# A nanobody against a Colwellia DUF5335 protein

How does a protein grip a surface where oily and polar groups lie side by side? Our target, a DUF5335 family protein from an unclassified Colwellia, offers leucines, methionine, prolines and aromatic rings among amides and charges. A binder has to cover the nonpolar parts without stranding polar groups away from water. All the structures and outcomes we discuss are computed, and none is measured.

Here is the target: MTKYEIEPFNWQYLLNQLSIELENKTIHVEIIGESIGDLFKARDMTLIELIYDNKKDTVKIVCDHLVHLIKSPLTISFQQDQGVMNAIEILDDNVKKNVVKFKDPFLVPRP

Here is the starting nanobody: QVQLVESGGGLVQPRGSLRLSCAASGFTSSILLMSWYRQAPGKEREMVSTIDNRNGETNYSDSVKGRFTISRDNAKNTVYLHMNSLKPEDTAVYYCNALSFLGSPWGQGTQVTVSS

In silico complex, binder last:
Amino acid sequence: MTKYEIEPFNWQYLLNQLSIELENKTIHVEIIGESIGDLFKARDMTLIELIYDNKKDTVKIVCDHLVHLIKSPLTISFQQDQGVMNAIEILDDNVKKNVVKFKDPFLVPRP
Amino acid sequence: QVQLVESGGGLVQPRGSLRLSCAASGFTSSILLMSWYRQAPGKEREMVSTIDNRNGETNYSDSVKGRFTISRDNAKNTVYLHMNSLKPEDTAVYYCNALSFLGSPWGQGTQVTVSS
Repeated sequence: MTKYEIEPFNWQYLLNQLSIELENKTIHVEIIGESIGDLFKARDMTLIELIYDNKKDTVKIVCDHLVHLIKSPLTISFQQDQGVMNAIEILDDNVKKNVVKFKDPFLVPRP
Repeated sequence: QVQLVESGGGLVQPRGSLRLSCAASGFTSSILLMSWYRQAPGKEREMVSTIDNRNGETNYSDSVKGRFTISRDNAKNTVYLHMNSLKPEDTAVYYCNALSFLGSPWGQGTQVTVSS
């Protein structure tokens, strides 16, 4: 399991590219507190849109049954295992981990 | 993992021309965007030009539009920066960057000096 922490100037571009790869794919959303563990879980969501809005400093995750906004993210990281992308992790300004897991991970650099 | 090697920098007269090369190796099929950046002494590193590795779309900073051209040789996994009408303000270390979902490596840089 390898994390790649994305430089903030690349957040918008990379999330837009990831959103294209994951359009209409199944994802799971988890929010994990620093010391408390799982605060929230939503499983088997269909992803519609995943973006970083540079003007609002906000990550927006739109699914079929969920709209999740993450304001003022501190870090955004991609998680992968041997070239297989399986999650994105967004640390918010309350030090909560917002994890979007891909049900069907995709092979990078595969189109 | 992607490795980048820049070359082609040097000393040039004002209004001269220079071609920089950035050779990529390793997982080059993973690359989404290739970029040239530059950093002058005492200044922040700034974007010069980008080329989208999938569709070939190019972008330029306002300071270089009409003078610089980015191009790509897919067979050689090499990106070029063709610099024309060079000015003393273009003096900087020029860096190549490759952006992917796996990382964003930089080359070592190549010095371009335009005499005043």

Numbering is sequential along each chain, with no antibody scheme. At the outset, the binder's CDR1 lies against target Tyr13, Gln17 and Pro109, CDR2 forms a salt bridge with target Glu21, and CDR3 spans helix, strand and loop residues. Each candidate carries mutations in the binder and is compared with the parent, the best design so far.

## CDR1 and CDR3 beside the helix

With serine in place of Leu32, predicted affinity falls. The leucine rests on target Tyr13 and Gln17, whereas serine keeps only Tyr13, adding a hydrogen bond from its backbone. New contacts appear elsewhere, but binder Phe101 loses target Gln17, Glu21 and Phe106. The smaller side chain may let the loops settle differently, at a cost in packing.

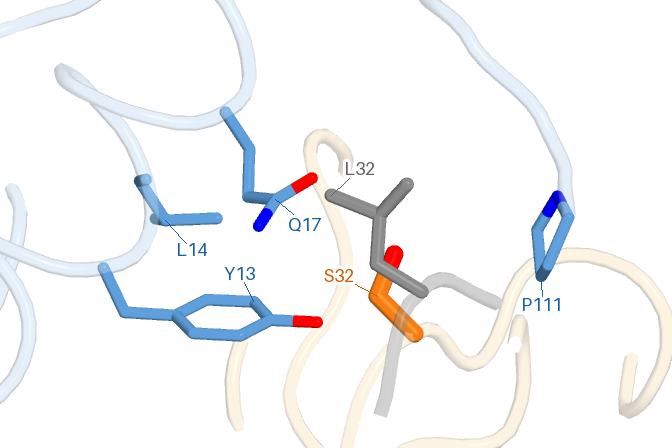
Serine in place of Leu32 near target Tyr13, Leu14 and Gln17, with the old side chain gray, the new one orange and the target's residues blue. Only one of the repeated predictions is pictured each time, with dashes for its possible hydrogen bonds; the text counts only contacts that most of the models share.

Phenylalanine in place of Ser100 brings a predicted gain. Both residues only graze the target, so direct packing does not explain it. Elsewhere, binder Phe27 meets target Pro111 and binder Ser30 forms hydrogen bonds to the backbone of target Pro109 and Arg110, although binder Leu32 loses target Gln17. The ring may act indirectly, by shaping the loops. This candidate becomes the parent.

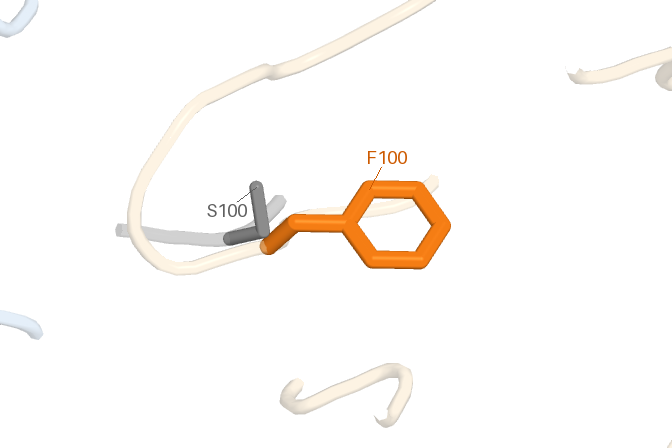
Phenylalanine in place of Ser100, with no target residue near enough to be drawn.

Isoleucine in place of Leu99, together with glutamine in place of Gly103, is predicted to be severely damaging. In the parent, Leu99 lies on target Asn10, Tyr13 and Leu14, and Gly103 skims target Tyr4. The candidate cannot be placed reliably on the target. Altered branching or added bulk could be responsible.

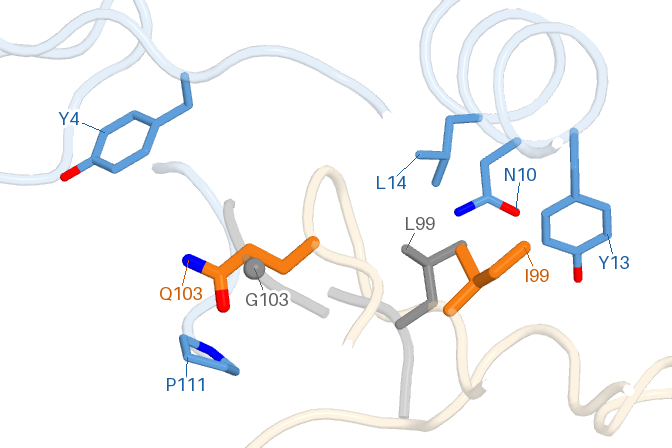
Isoleucine in place of Leu99 and glutamine in place of Gly103, with target Tyr4, Asn10, Tyr13 and Leu14.

## The C-terminal loop and the N-terminal residues

Arginine in place of Ser30 leaves predicted affinity about the same. It gives up serine's additional hydrogen bonds to the backbone of target Pro109 and Arg110, but still packs and pairs backbone to backbone with Pro109. The serine hydroxyl therefore seems dispensable. We keep the parent.

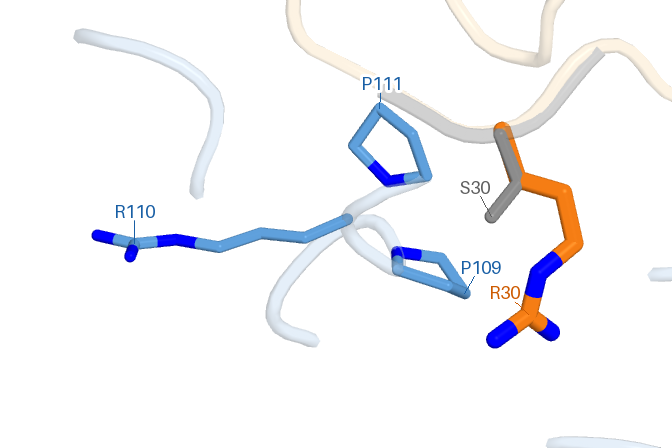
Arginine in place of Ser30, with target Pro109, Arg110 and Pro111.

Predicted affinity drops steeply with leucine in place of Gly103. The glycine only brushes target Tyr4, yet replacing it leaves the binding arrangement uncertain. Glycine needs little room and allows backbone angles that other residues resist, and CDR3 may depend on either property.

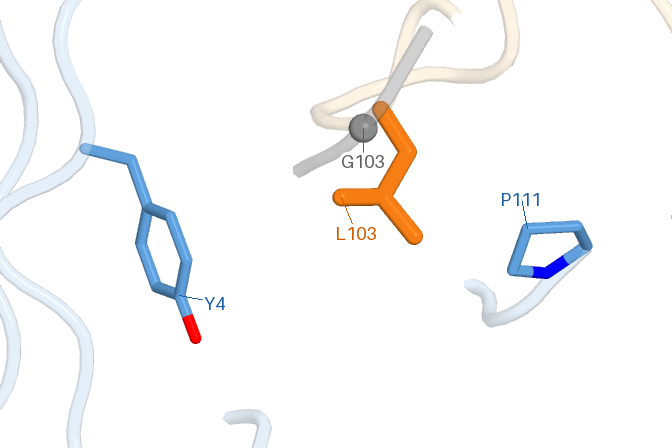
Leucine in place of Gly103, with target Tyr4 and Pro111.

Glycine in place of Leu33 and threonine in place of Ser104 together give a large predicted loss. Leu33 leans on target Tyr13, while Ser104 lies lightly against target Tyr4 and Asn10. No dependable model of the complex emerges. Stripping a nonpolar side chain from the tyrosine is a plausible cause, but the threonine may contribute.

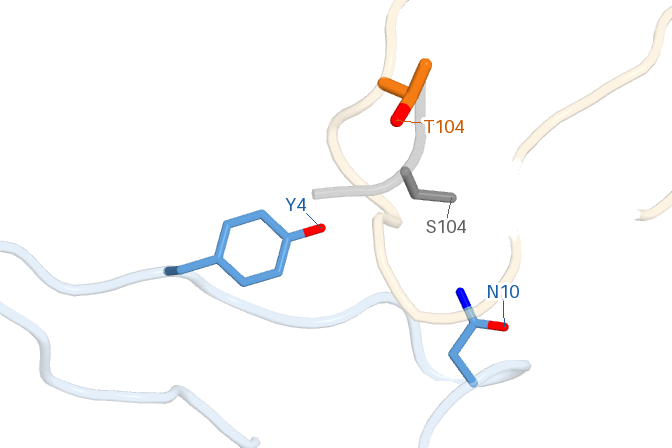
Threonine in place of Ser104, laid onto the parent's pose, with target Tyr4 and Asn10.

Phenylalanine in place of Leu99 is predicted to destabilize the complex greatly. Leucine's contacts with target Asn10, Tyr13 and Leu14 give way to an unresolved arrangement. Both side chains are hydrophobic, which suggests that shape matters here and that a broad, flat ring fits poorly.

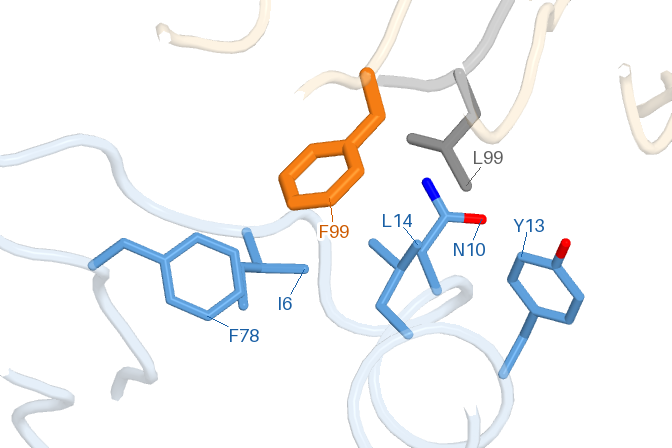
Phenylalanine in place of Leu99, with target Asn10, Tyr13, Leu14 and Phe78.

## The strand patch and the surroundings of Tyr13

With arginine in place of Ser30 and glutamine in place of Leu102, predicted affinity is far lower. Arginine keeps its hold on target Pro109 as before. Leu102 covers target Phe78, Gln80, Gly83, Met85 and Val108, but glutamine reaches only Gln80. Since the arginine alone is tolerated, the likely cause is a polar amide on this mostly oily patch.

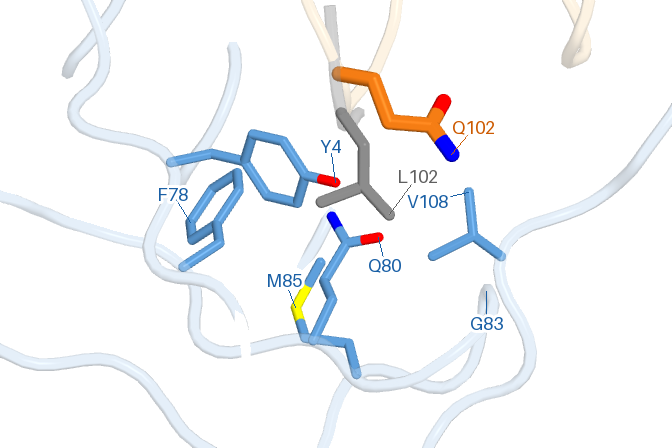
Glutamine in place of Leu102, with target Phe78, Gln80, Met85 and Val108.

Tyrosine in place of Leu102 produces a large predicted loss. It retains target Gln80, Met85 and Val108 but misses Phe78 and Gly83, and neighboring binder Phe101 loses target Leu18. Either the ring or its hydroxyl may keep the loop from seating fully.

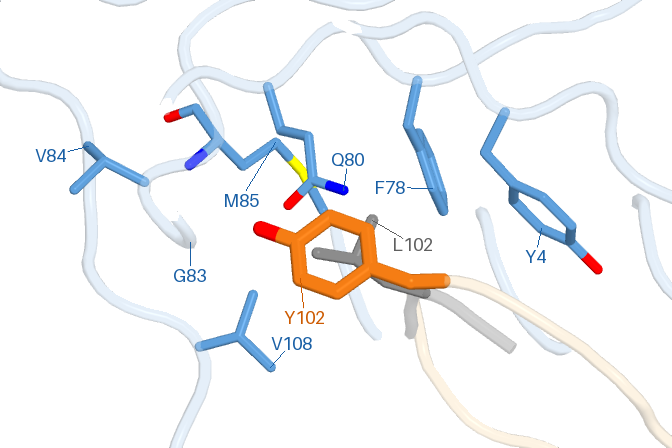
Tyrosine in place of Leu102, with target Phe78, Gln80, Gly83, Met85 and Val108.

When we have proline in place of Thr28 and tyrosine in place of Leu32, predicted affinity falls sharply. Thr28 hardly meets target Arg110 and Pro111, while Leu32 packs on target Tyr13 and, in this parent, hydrogen-bonds to it through its backbone. The candidate's position is uncertain. Proline could constrain CDR1, or tyrosine could crowd the helix.

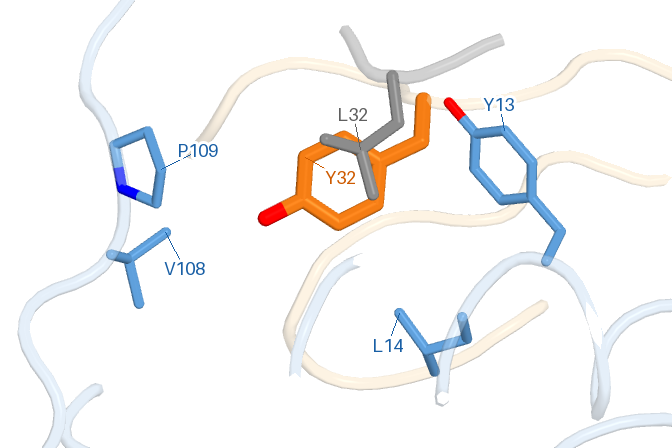
Tyrosine in place of Leu32, with target Tyr13, Leu14, Val108 and Pro109.

For phenylalanine in place of Leu33, predicted affinity is lower. Both side chains pack against target Tyr13, so the contacts do not explain the loss. An aromatic neighbor on the target is no guarantee that another ring will help.

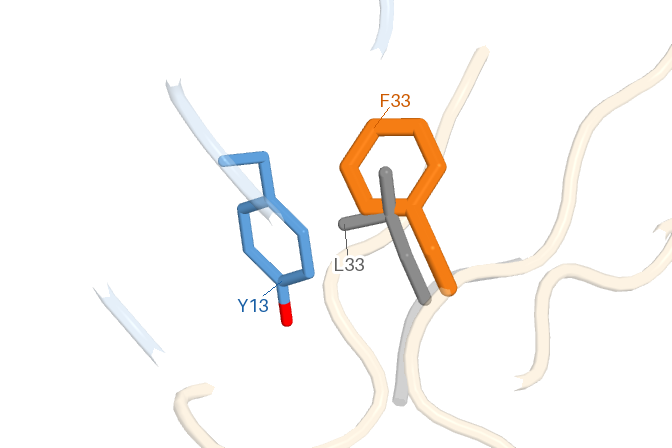
Phenylalanine in place of Leu33, beside target Tyr13.

Phenylalanine in place of Leu102 is predicted to be tolerated, with essentially no change. It covers the same target residues as leucine, including Phe78 and Met85, although binder Phe101 loses target Pro109. Evidently a ring can fit, so tyrosine's hydroxyl is the likelier source of its penalty. The parent keeps its leucine.

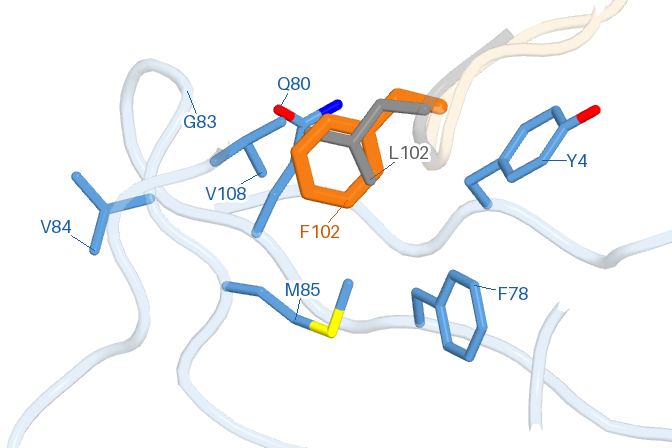
Phenylalanine in place of Leu102, with target Phe78, Gln80, Gly83, Met85 and Val108.

## The hollow between helix and loop, and its edges

Methionine in place of Phe27, combined with leucine in place of Phe101, gives a predicted loss. Phe101 touches target Gln17, Leu18, Met85, Phe106, Val108 and Pro109, of which leucine keeps only Val108. Binder position 27 shifts from target Pro111 to Pro109, and binder Ser30 loses hydrogen bonds to that loop, while binder Phe100 and Pro105 pick up Pro111. An underfilled hollow is a reasonable explanation, though neither mutation is tested alone.

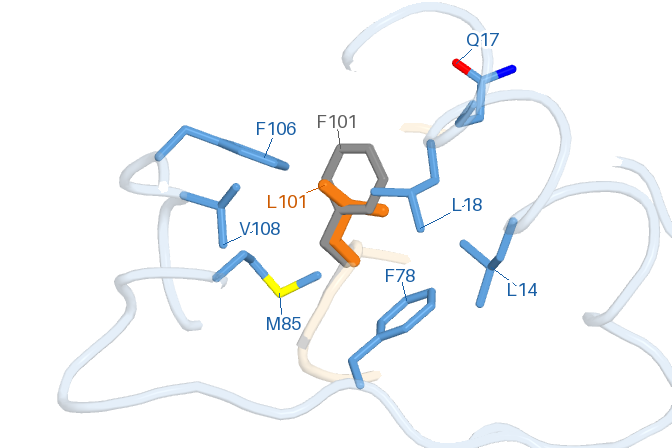
Leucine in place of Phe101, with target Gln17, Leu18, Met85, Phe106 and Val108.

Phenylalanine in place of Leu32 with isoleucine in place of Leu99 is predicted to be highly damaging. Both leucines pack against target Tyr13 in the parent, and the candidate has no well-defined placement. Reshaping the tyrosine's partners may spoil the fit, but we cannot apportion the loss.

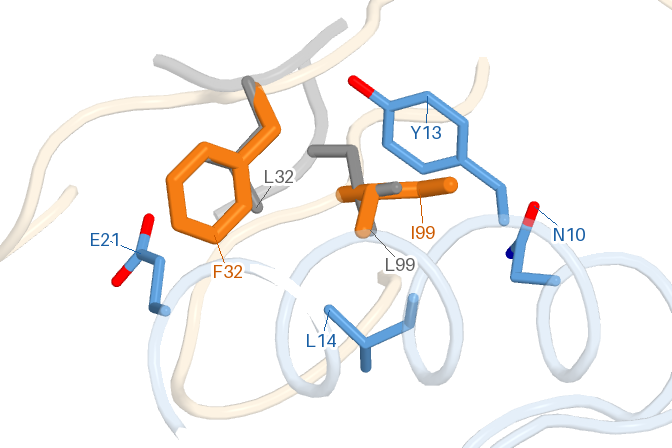
Phenylalanine in place of Leu32 and isoleucine in place of Leu99, with target Asn10, Tyr13, Leu14 and Glu21.

With glutamate in place of Leu32, predicted affinity is much lower. Leucine's packing and backbone hydrogen bond to target Tyr13 have no reliable counterpart in the model. A carboxylate is costly to remove from water, and along with the serine result this suggests a preference for a nonpolar side chain.

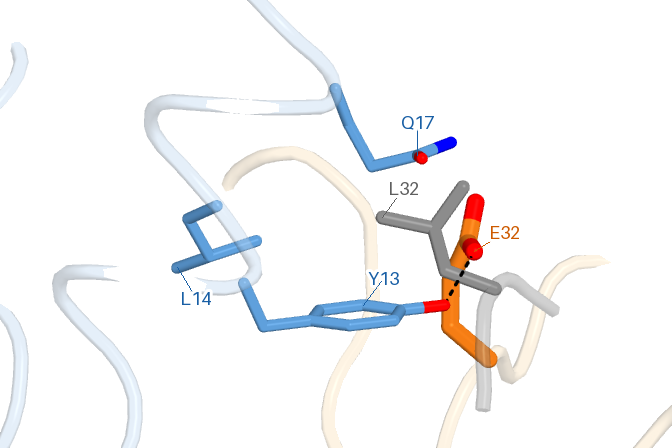
Glutamate in place of Leu32, with target Tyr13, Leu14 and Gln17.

A large predicted loss follows from tyrosine in place of Ser30 and threonine in place of Phe101. The parent's residues hold target Pro109 and occupy the hollow by target Leu18 and Phe106, whereas the candidate cannot be positioned with confidence. Small, polar threonine seems ill suited to that space, though the tyrosine may also matter.

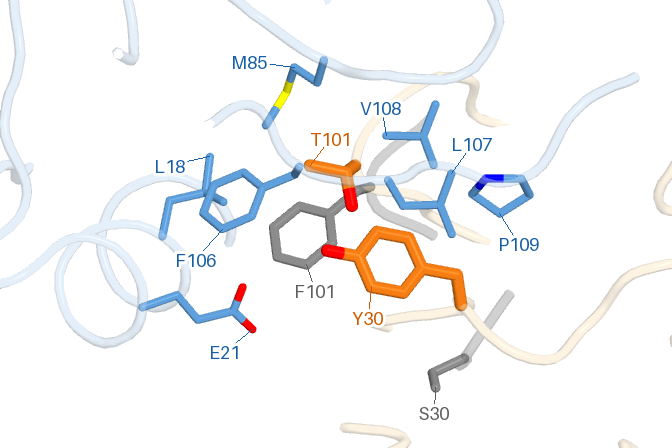
Tyrosine in place of Ser30 and threonine in place of Phe101, with target Leu18, Met85, Phe106 and Pro109.

With leucine in place of Ser30 and tryptophan in place of Phe101, predicted affinity rises. Leu30 preserves the packing and backbone pairing with target Pro109, without serine's extra hydrogen bonds. Trp101 gives up Pro109 but adds target Leu14, Glu21 and Phe78 to the ring's other contacts. Binder Ser104 gains a hydrogen bond to target Asn10, and binder Leu102 loses target Gly83. The larger ring plausibly fills the hollow better, although the gain belongs to the pair. Both mutations pass into the new parent.

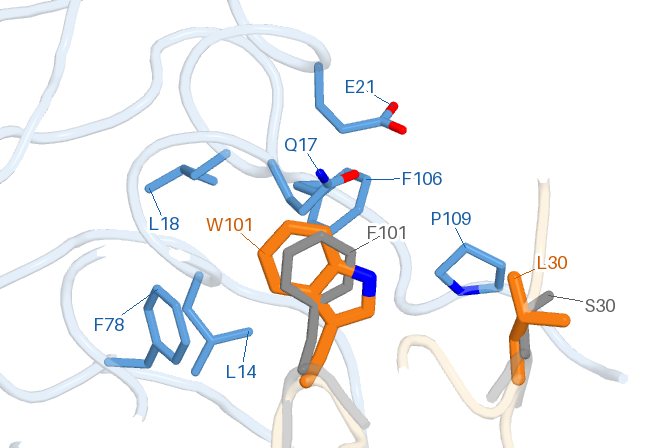
Leucine in place of Ser30 and tryptophan in place of Phe101, with target Leu14, Leu18, Glu21, Phe78 and Pro109.

## The helix face and Tyr4

Lysine in place of Leu99 is predicted to destabilize the complex severely. The leucine still sits on target Asn10, Tyr13 and Leu14, and with lysine no trustworthy arrangement is found. None of those residues offers an opposite charge. Given the phenylalanine result, this position seems to need both a compact shape and nonpolar chemistry.

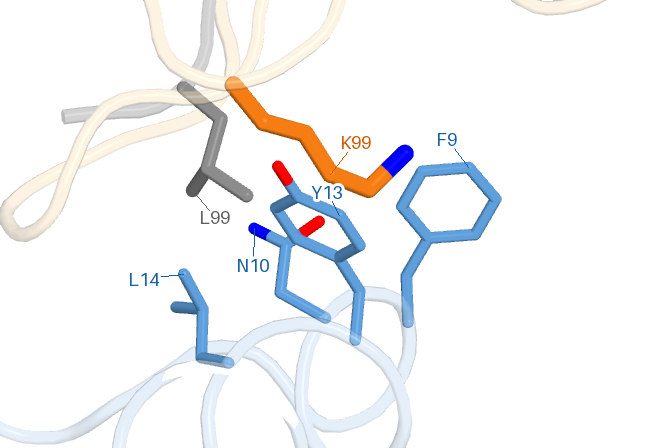
Lysine in place of Leu99, with target Phe9, Asn10, Tyr13 and Leu14.

Predicted affinity falls steeply with tyrosine in place of Asp52 and tryptophan in place of Gly103. In the parent, Asp52 hydrogen-bonds to target Tyr13, and the backbone of Gly103 to target Tyr4. The candidate's placement is unresolved. Bulk at 103 is suspect given the earlier leucine, but losing the aspartate could also contribute.

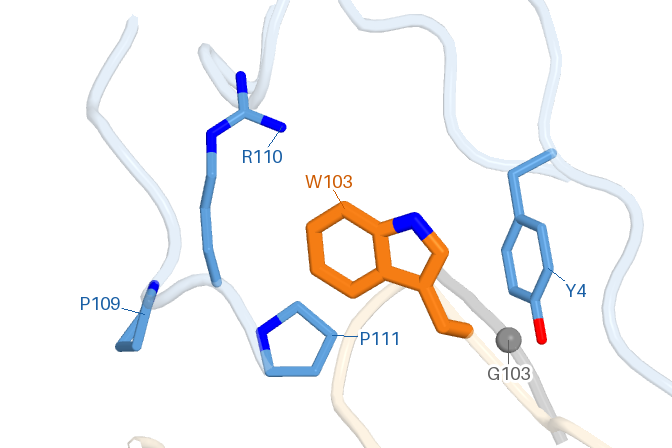
Tryptophan in place of Gly103, with target Tyr4, Pro109, Arg110 and Pro111.

## What this surface asks of a binder

The best design carries leucine in place of Ser30, phenylalanine in place of Ser100 and tryptophan in place of Phe101. Its predicted affinity is far higher than the starting nanobody's, and its interface is modelled with confidence.

Here is its sequence: QVQLVESGGGLVQPRGSLRLSCAASGFTSLILLMSWYRQAPGKEREMVSTIDNRNGETNYSDSVKGRFTISRDNAKNTVYLHMNSLKPEDTAVYYCNALFWLGSPWGQGTQVTVSS

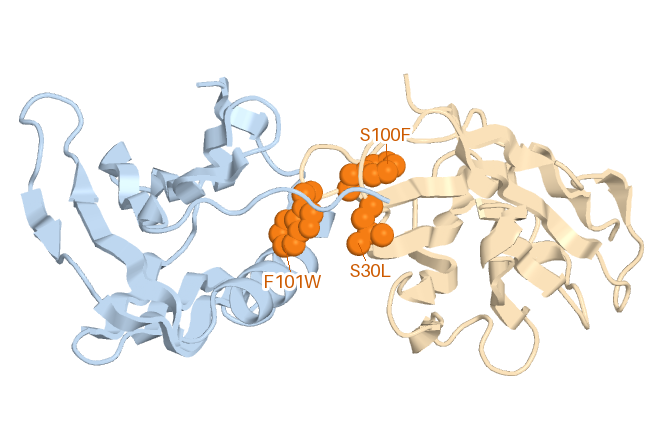
The whole final complex, with the target pale blue, the binder pale orange and the side chains that differ from the start as orange spheres.

The predictions favor a nonpolar core built on CDR3. That means a large aromatic at binder position 101, between target Leu18, Phe78 and Phe106, and leucine or phenylalanine at 102, over target Met85 and Val108. Phenylalanine at 100 appears to help indirectly. Around target Tyr13, leucine is preferred at binder positions 32, 33 and 99, and the adjoining CDR3 loop seems to need glycine at 103.

At the edges, binder position 30 pairs with target Pro109 through its backbone and accepts varied side chains. Binder Asp52, Arg54 and Ser104 make polar links to target Tyr13, Glu21 and Asn10, respectively, while binder Tyr37, Asn97 and Trp106 pack on target Phe9. These contacts appear in the model, but their individual worth is untested.

The predictions argue against polar or charged side chains at binder positions 32, 99 and 102, rings at 33 and 99, bulk at 103 and, less certainly, smaller residues at 101. They favor a binder that fills the hollow generously and keeps a close-fitting set of leucines against the helix.